The target was an SCP2 domain-containing protein from Actinomycetota, and the sequence used may be just one domain of it. Its binding site joined a hydrophobic patch, formed by helices and the C-terminal loop, to a more polar edge with acidic side chains and accessible backbone.

Target sequence: MANFLTDEWFDAMIERAAGTIASPVITMTLQQTVTTDSTVVWHTIIAGGTVQIVRGEAATADVRLVTNLATAKGINDGTVSAQRAFLDGELQIGGDLNALMAAREALAGLTLFTP

The starting binder was an antibody Fv: VH: QVQLVQSGAEMKKPGSSVKVSCKASGGSLIGYAVDWVRQAPGQGLEWMGGIFVFFDLTKYAEKFQGRLTITADRATNTAYMELSSLRFEDTAIYYCARTQGKFFPNSPPAYWGQGTLVTVSS VL: DIVMTQSPLSLPVTPGEPASISCRSNQSLLRFDGKNYLNWYLQRPGQSPQVLIYFASNRAPGVPDRFSGSGSGTDFTLKISRVEAEDVGVYYCMQSLKHPKTFGPGTKVDIK

Residues are numbered sequentially along each chain, with binder residues marked heavy or light. All structures and binding outcomes described here were predicted by computer, and none was measured.

At the start, heavy Phe52, Phe54 and Phe55 in CDR-H2, with heavy Phe103 and Pro105 in CDR-H3, covered the patch made by target Phe86, Leu87, Leu97, Met101, Phe113 and Pro115. The light chain and heavy Asn106 met the polar edge at target Asp88, Gly89, Glu90 and Gln92. Each mutant was made from the running best, initially this starting design.

## Mutant 1: heavy 57 and light 31

The predicted effect of heavy p.Leu57Phe with light p.Arg31Ser, judged against the running best, was neutral. In CDR-H2, heavy Leu57 had touched target Gln83, and the larger ring also reached target Phe86, Leu87 and Phe113. In CDR-L1, light Arg31 had hydrogen-bonded to the backbone of target Asp88 and Gly89 and formed a salt bridge with target Glu90, whereas serine made no lasting contact. A gain may have offset a loss, or neither edit may have mattered much. Neither was kept.

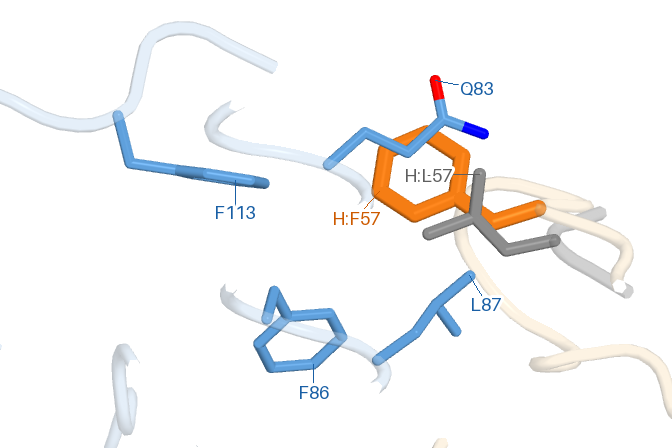
Heavy p.Leu57Phe, with the old side chain in gray, the new one in orange, and target Gln83, Phe86, Leu87 and Phe113 in blue. The close-ups each come from a single predicted structure, whose polar contacts are dashed; the text follows the consensus of the predictions, so the two can differ.

## Mutant 2: heavy 52

For this binder, heavy p.Phe52Ile greatly hindered predicted binding. Phenylalanine had rested against target Phe86, and isoleucine kept that contact while adding target Leu87. Touching more of the target therefore did not ensure a better fit. A flat aromatic ring probably suited target Phe86, or supported CDR-H2, in a way that a branched aliphatic side chain could not. Heavy Phe52 stayed.

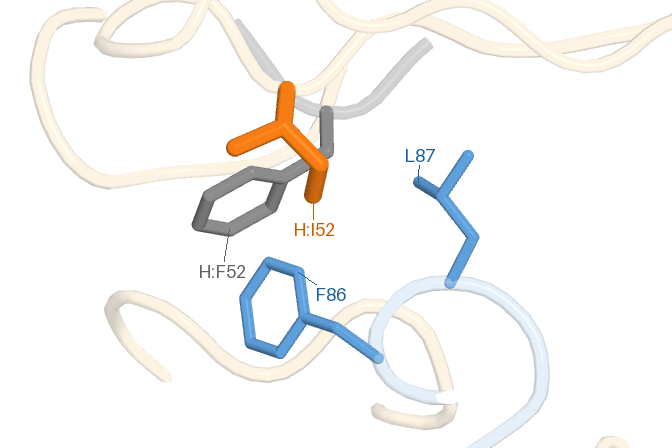
Heavy p.Phe52Ile beside target Phe86 and Leu87.

## Mutant 3: light 99

Computed against the running best, light p.His99Tyr came out flat for binding. This CDR-L3 histidine had touched target Leu87 and hydrogen-bonded to target Asp88. Tyrosine stayed against target Leu87 and bonded to its backbone instead. Elsewhere, heavy Lys59 gained a salt bridge with target Asp88 and a contact with Leu87. One polar arrangement seemed to substitute for another, and the edit was not carried forward.

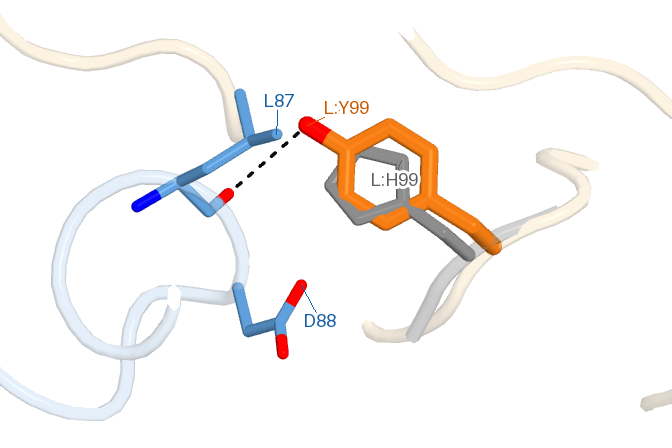
Light p.His99Tyr with target Leu87 and Asp88.

## Mutant 4: heavy 52 and 57

With heavy p.Phe52Leu and heavy p.Leu57Gly, the binder was predicted to bind far less readily. The original residues had met target Phe86 and Gln83, respectively. The mutant could not be placed reliably on the target, so its contacts could not be read. Removing a ring and introducing a flexible glycine plausibly undermined the binding face of CDR-H2, but this mutant did not separate the two effects. Both edits were dropped.

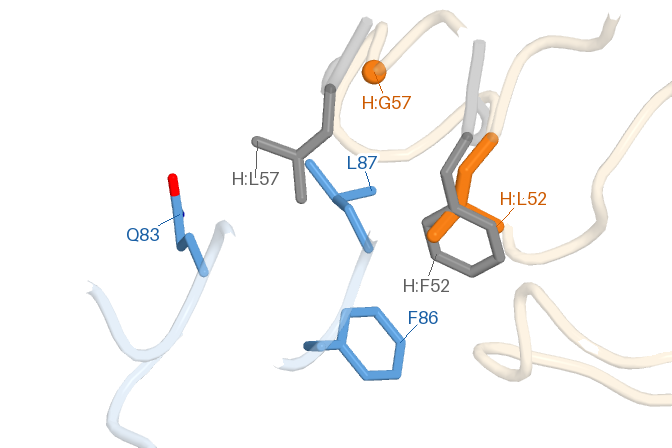
Heavy p.Phe52Leu and p.Leu57Gly with target Gln83, Phe86 and Leu87.

## Mutant 5: heavy 105

The modelled effect of heavy p.Pro105Tyr on binding was strongly detrimental. Proline had nestled against target Phe86 and Leu87, and no dependable binding arrangement emerged with tyrosine. Proline is compact and restricts the backbone, so its replacement may have crowded the target helix, altered the shape of CDR-H3, or both. The proline was retained.

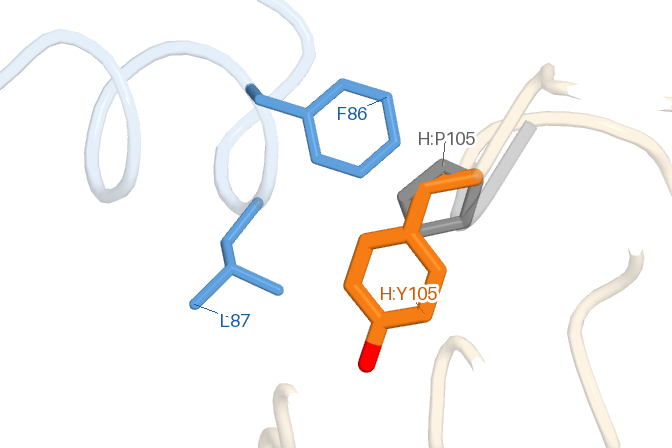
Heavy p.Pro105Tyr beside target Phe86 and Leu87.

## Mutant 6: heavy 52

For heavy p.Phe52Leu alone, predicted binding was much lower. Leucine still touched target Phe86, but light Arg31 lost its salt bridge to target Glu90, and light His99 lost its contacts with target Leu87 and Asp88. A new salt bridge from heavy Lys59 to target Asp88 did not compensate. Together with the isoleucine result, this suggested that heavy position 52 needed the ring's shape as well as its hydrophobicity. The edit was rejected, and it could by itself have accounted for the decline in mutant 4.

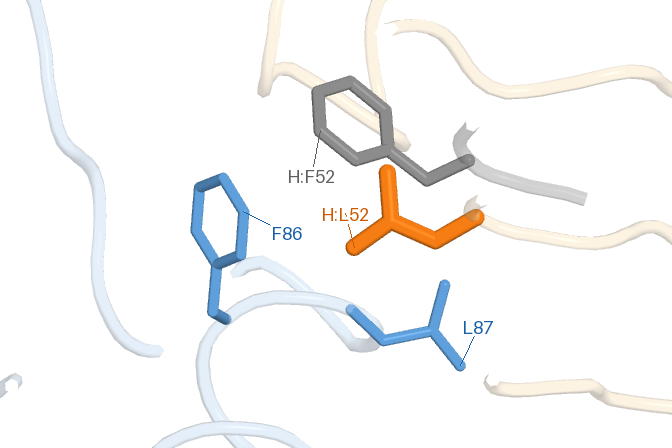
Heavy p.Phe52Leu with target Phe86 and Leu87.

## Mutant 7: heavy 103 and light 31

Judged against the running best, heavy p.Phe103Leu with light p.Arg31Phe had a neutral effect on computed binding. Heavy Leu103 preserved the contact with target Leu97 and added target Gly94. Light Phe31 lay against target Gly89 and Glu90 without arginine's hydrogen bonds or salt bridge, and heavy Asn106 moved its hydrogen bond from the backbone of target Gly89 to that of Asp88. Neither original side chain appeared indispensable, though the edits might have offset each other. The running best was unchanged.

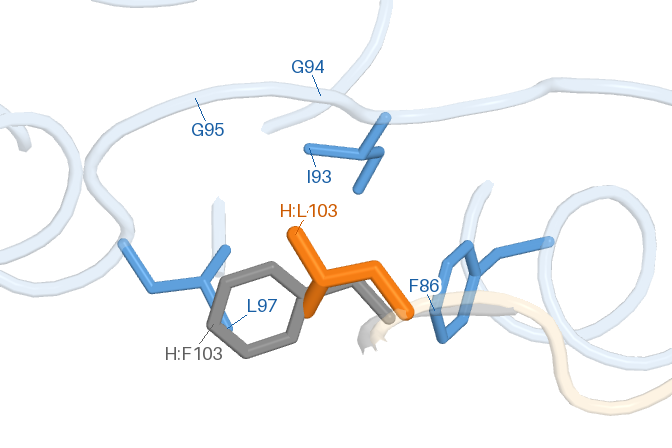
Heavy p.Phe103Leu among target Phe86, Ile93, Gly94, Gly95 and Leu97.

## Mutant 8: heavy 55 and light 31

Heavy p.Phe55Tyr with light p.Arg31Thr severely hindered modelled binding. Heavy Phe55 had sat among target Phe86, Leu97, Phe113 and Pro115. Tyrosine kept only Phe113 of these and met target Gln83, while neighboring heavy Phe54 lost target Leu97. Light Thr31 gave up arginine's contacts and formed no stable ones of its own.

Because serine had shed the same contacts in mutant 1 without an overall penalty, suspicion fell on the tyrosine, whose hydroxyl would be costly to bury among nonpolar groups. That remained an inference, since neither edit was tested alone. Both were discarded.

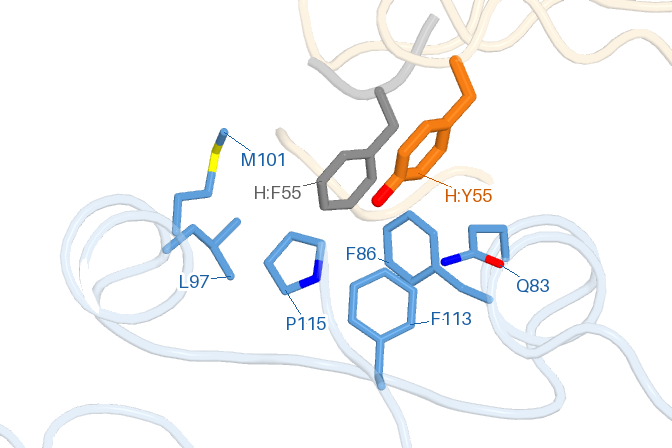
Heavy p.Phe55Tyr with target Gln83, Phe86, Leu97, Met101, Phe113 and Pro115.

## Mutant 9: heavy 54

The computed outcome for heavy p.Phe54Trp was flat relative to the running best. Phenylalanine had spanned target Leu97 and Met101, whereas tryptophan touched only Met101. Heavy Phe55 also lost contact with target Phe86 and Leu97. The broader ring may have made up for disturbing its neighbor, although the contacts showed no clear compensation. The edit was not kept.

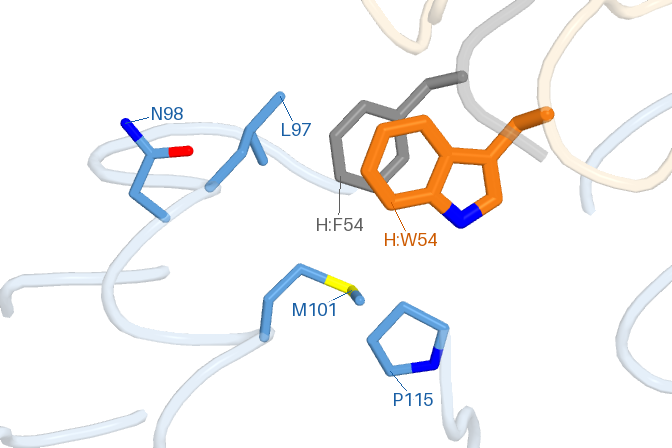
Heavy p.Phe54Trp near target Leu97, Asn98, Met101 and Pro115.

## Mutant 10: light 31

Carrying light p.Arg31Asn, the binder was expected to bind about as before. Asparagine retained the hydrogen bond to the backbone of target Gly89 but lost the bond to target Asp88 and the salt bridge to target Glu90. This single edit suggested that the charge pair contributed little overall, as often happens when water competes for both partners. Arginine remained in the running best.

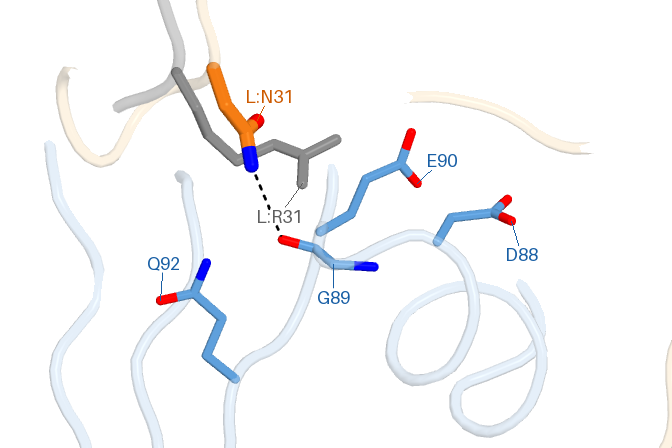
Light p.Arg31Asn with target Asp88, Gly89, Glu90 and Gln92.

## Mutant 11: heavy 54

The effect of heavy p.Phe54Ile on predicted binding was detrimental. Isoleucine held on to target Leu97 but no longer reached target Met101, and new contacts between heavy Asn106 and target Asp88 did not rescue the design. Tryptophan had kept Met101, lost Leu97 and been tolerated, so reach toward target Met101, or an aromatic face, seemed the more valuable feature here. The edit was rejected.

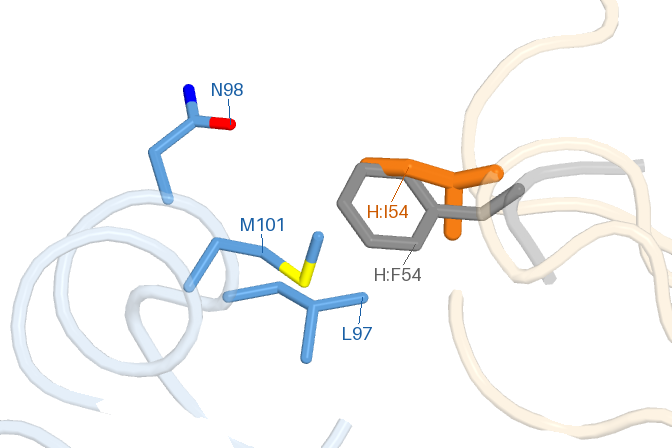
Heavy p.Phe54Ile beside target Leu97, Asn98 and Met101.

## Mutant 12: heavy 55

For heavy p.Phe55Leu, predicted binding to the target was higher. Leucine stayed against target Phe113 and Pro115 while giving up target Phe86 and Leu97, and heavy Phe54 gained target Asn98. A smaller, still nonpolar side chain may have let CDR-H2 settle more comfortably in this background, though the contacts alone did not explain the gain. This mutant became the running best.

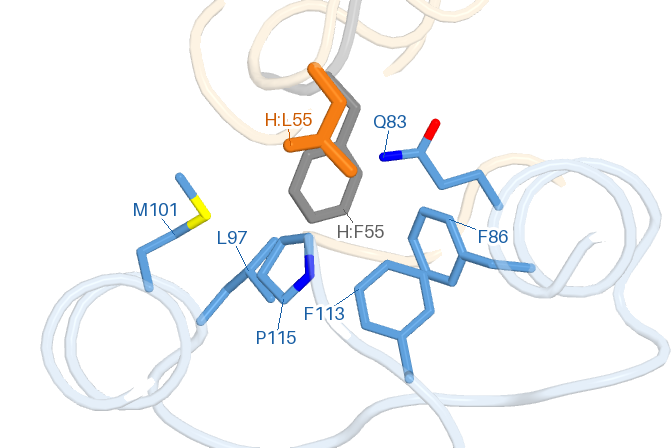
Heavy p.Phe55Leu among target Gln83, Phe86, Leu97, Met101, Phe113 and Pro115.

## Mutant 13: heavy 54 and 57

Against the new running best, the effect of heavy p.Phe54Trp with heavy p.Leu57Gln was a large reduction in computed binding. Heavy Trp54 kept target Leu97 and Met101 and exchanged target Asn98 for Pro115, which heavy Leu55 lost. Heavy Leu57 had by now been touching both target Gln83 and Leu87, but glutamine retained only Leu87, and light His99 withdrew from that residue.

A polar amide may have suited this hydrophobic margin poorly. However, tryptophan had been tolerated only beside heavy Phe55 and might have displaced the smaller leucine, so neither edit could be blamed alone. Both were dropped.

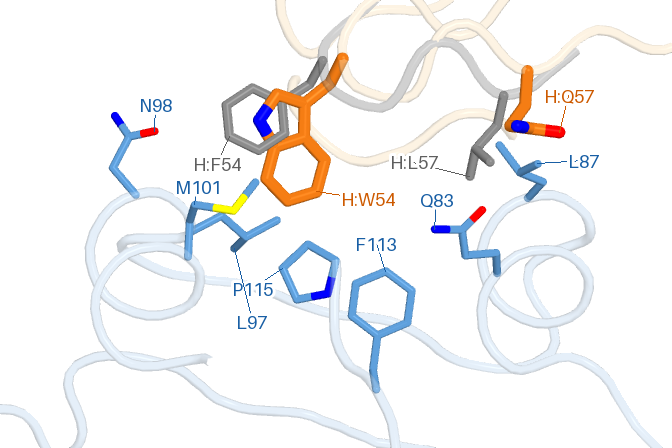
Heavy p.Phe54Trp and p.Leu57Gln with target Gln83, Leu87, Leu97, Asn98, Met101, Phe113 and Pro115.

## Mutant 14: heavy 55 and 103

For this binder, heavy p.Leu55Phe with heavy p.Phe103Tyr was predicted to be binding-neutral. The restored heavy Phe55 regained target Phe86 and Leu97, and heavy Tyr103 touched target Leu97 as phenylalanine had, with no new hydrogen bond to the target. The reversion alone would have undone the earlier gain, so tyrosine may have compensated somewhat, but its contacts did not show how. The running best kept heavy Leu55 and Phe103.

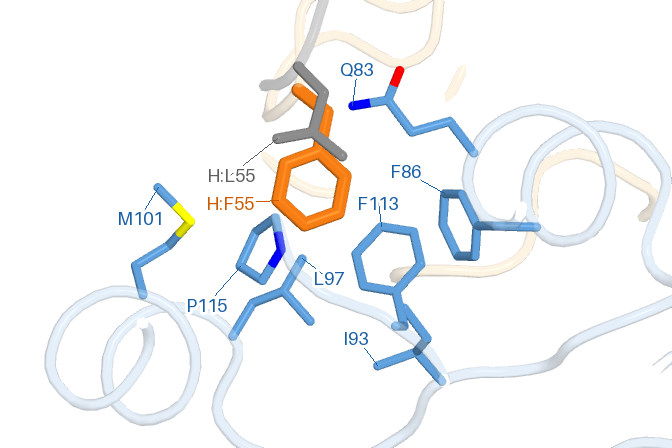
Heavy p.Leu55Phe with target Gln83, Phe86, Ile93, Leu97, Met101, Phe113 and Pro115.

## Mutant 15: heavy 31 and 103

Computed against the running best, heavy p.Gly31Asn with heavy p.Phe103Asn was positive for binding. Heavy Asn103 maintained the contact with target Leu97 and added a hydrogen bond to the backbone of target Gly95, while heavy Leu55 picked up target Phe86. Heavy position 31, in CDR-H1, had no persistent contact before or after.

A short amide can pair with the backbone that a glycine leaves accessible, making the new bond a plausible source of the gain. An indirect contribution from heavy Asn31 could not be excluded. Both edits entered the running best.

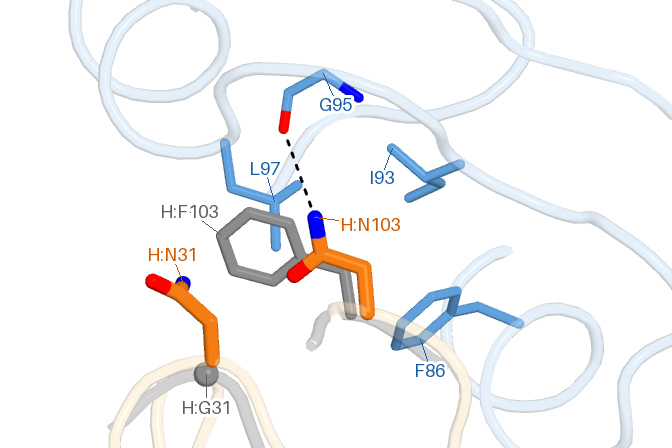
Heavy p.Phe103Asn and p.Gly31Asn with target Phe86, Ile93, Gly95 and Leu97.

## Mutant 16: light 33

With light p.Asp33Asn, the binder was predicted to bind the target less readily. At this CDR-L1 position, both side chains touched target Gln92 and hydrogen-bonded to it, so the contacts did not explain the decline. The charged carboxylate may have been a stronger hydrogen-bond acceptor or helped to organize its own loop. Aspartate was retained.

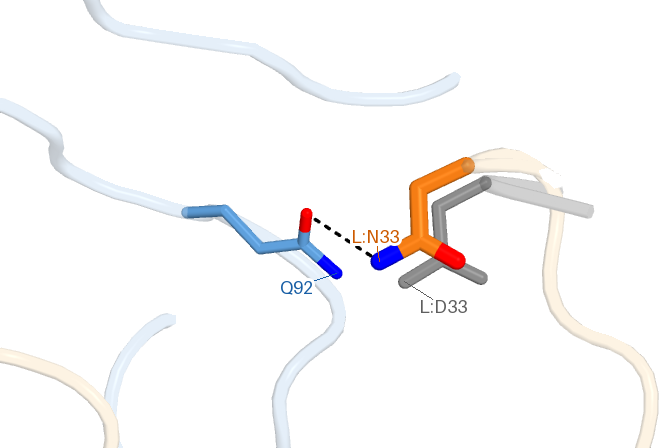
Light p.Asp33Asn beside target Gln92.

## Mutant 17: heavy 55

The modelled effect of heavy p.Leu55Phe on binding was favorable. Leucine had been touching target Phe86, Phe113 and Pro115, and phenylalanine kept these while extending to target Leu97. This reversed the preference seen in mutant 12, before heavy Asn31 and Asn103 were present. Since heavy positions 55 and 103 both bordered target Leu97, a smaller residue at 103 may have let the ring at 55 fit better. The edit was kept.

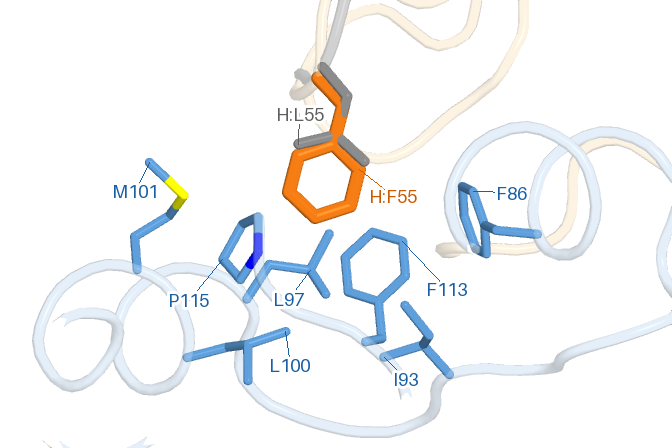
Heavy p.Leu55Phe among target Phe86, Ile93, Leu97, Leu100, Met101, Phe113 and Pro115.

## The resulting design and the target's preferences

Mutant 17 was the best design overall, with predicted binding far better than at the start and a confidently modelled interface. Because heavy position 55 had returned to phenylalanine, its only net edits were heavy p.Gly31Asn and heavy p.Phe103Asn.

Final sequence: VH: QVQLVQSGAEMKKPGSSVKVSCKASGGSLINYAVDWVRQAPGQGLEWMGGIFVFFDLTKYAEKFQGRLTITADRATNTAYMELSSLRFEDTAIYYCARTQGKNFPNSPPAYWGQGTLVTVSS VL: DIVMTQSPLSLPVTPGEPASISCRSNQSLLRFDGKNYLNWYLQRPGQSPQVLIYFASNRAPGVPDRFSGSGSGTDFTLKISRVEAEDVGVYYCMQSLKHPKTFGPGTKVDIK

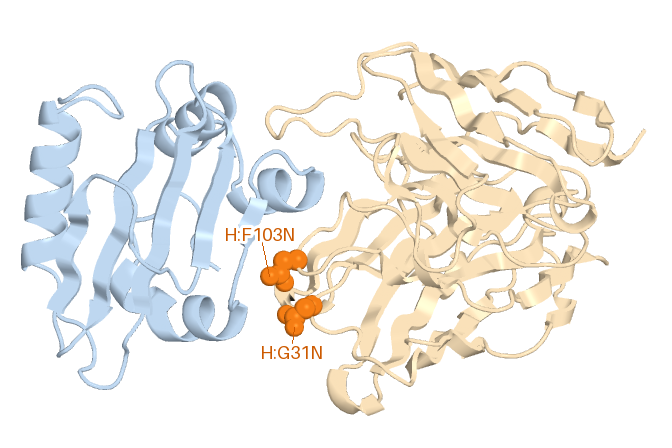
The whole final complex, with the target in pale blue, the binder in pale orange, and the side chains introduced by heavy p.Gly31Asn and p.Phe103Asn as orange spheres.

The predictions favored an aromatic CDR-H2 face over the hydrophobic patch. Heavy Phe52 lay against target Phe86 and Leu97, heavy Phe54 reached target Met101, and a nonpolar residue at heavy 55 covered target Phe113 and Pro115. The preferred size at heavy 55 depended on the background, so it deserves rechecking after other edits. In CDR-H3, the predictions favored compact heavy Pro105 against target Phe86 and Leu87, and a small amide at heavy 103 bonded to the backbone of target Gly95, though that amide was tested only alongside heavy Asn31. At the polar edge, they preferred acidic light Asp33 opposite target Gln92. Light positions 31 and 99 tolerated some variation, while light Phe32, light Tyr37 and heavy Asn106 made contacts whose importance went untested.

The predictions argued against leucine or isoleucine at heavy 52, isoleucine at heavy 54, bulky tyrosine at heavy 105 and asparagine at light 33. Tyrosine at heavy 55 and glycine or glutamine at heavy 57 also warranted caution, although each appeared only with another edit. Overall, the modelled target favored well-fitted nonpolar side chains over its hydrophobic patch, with polar groups placed where they had a hydrogen-bonding partner.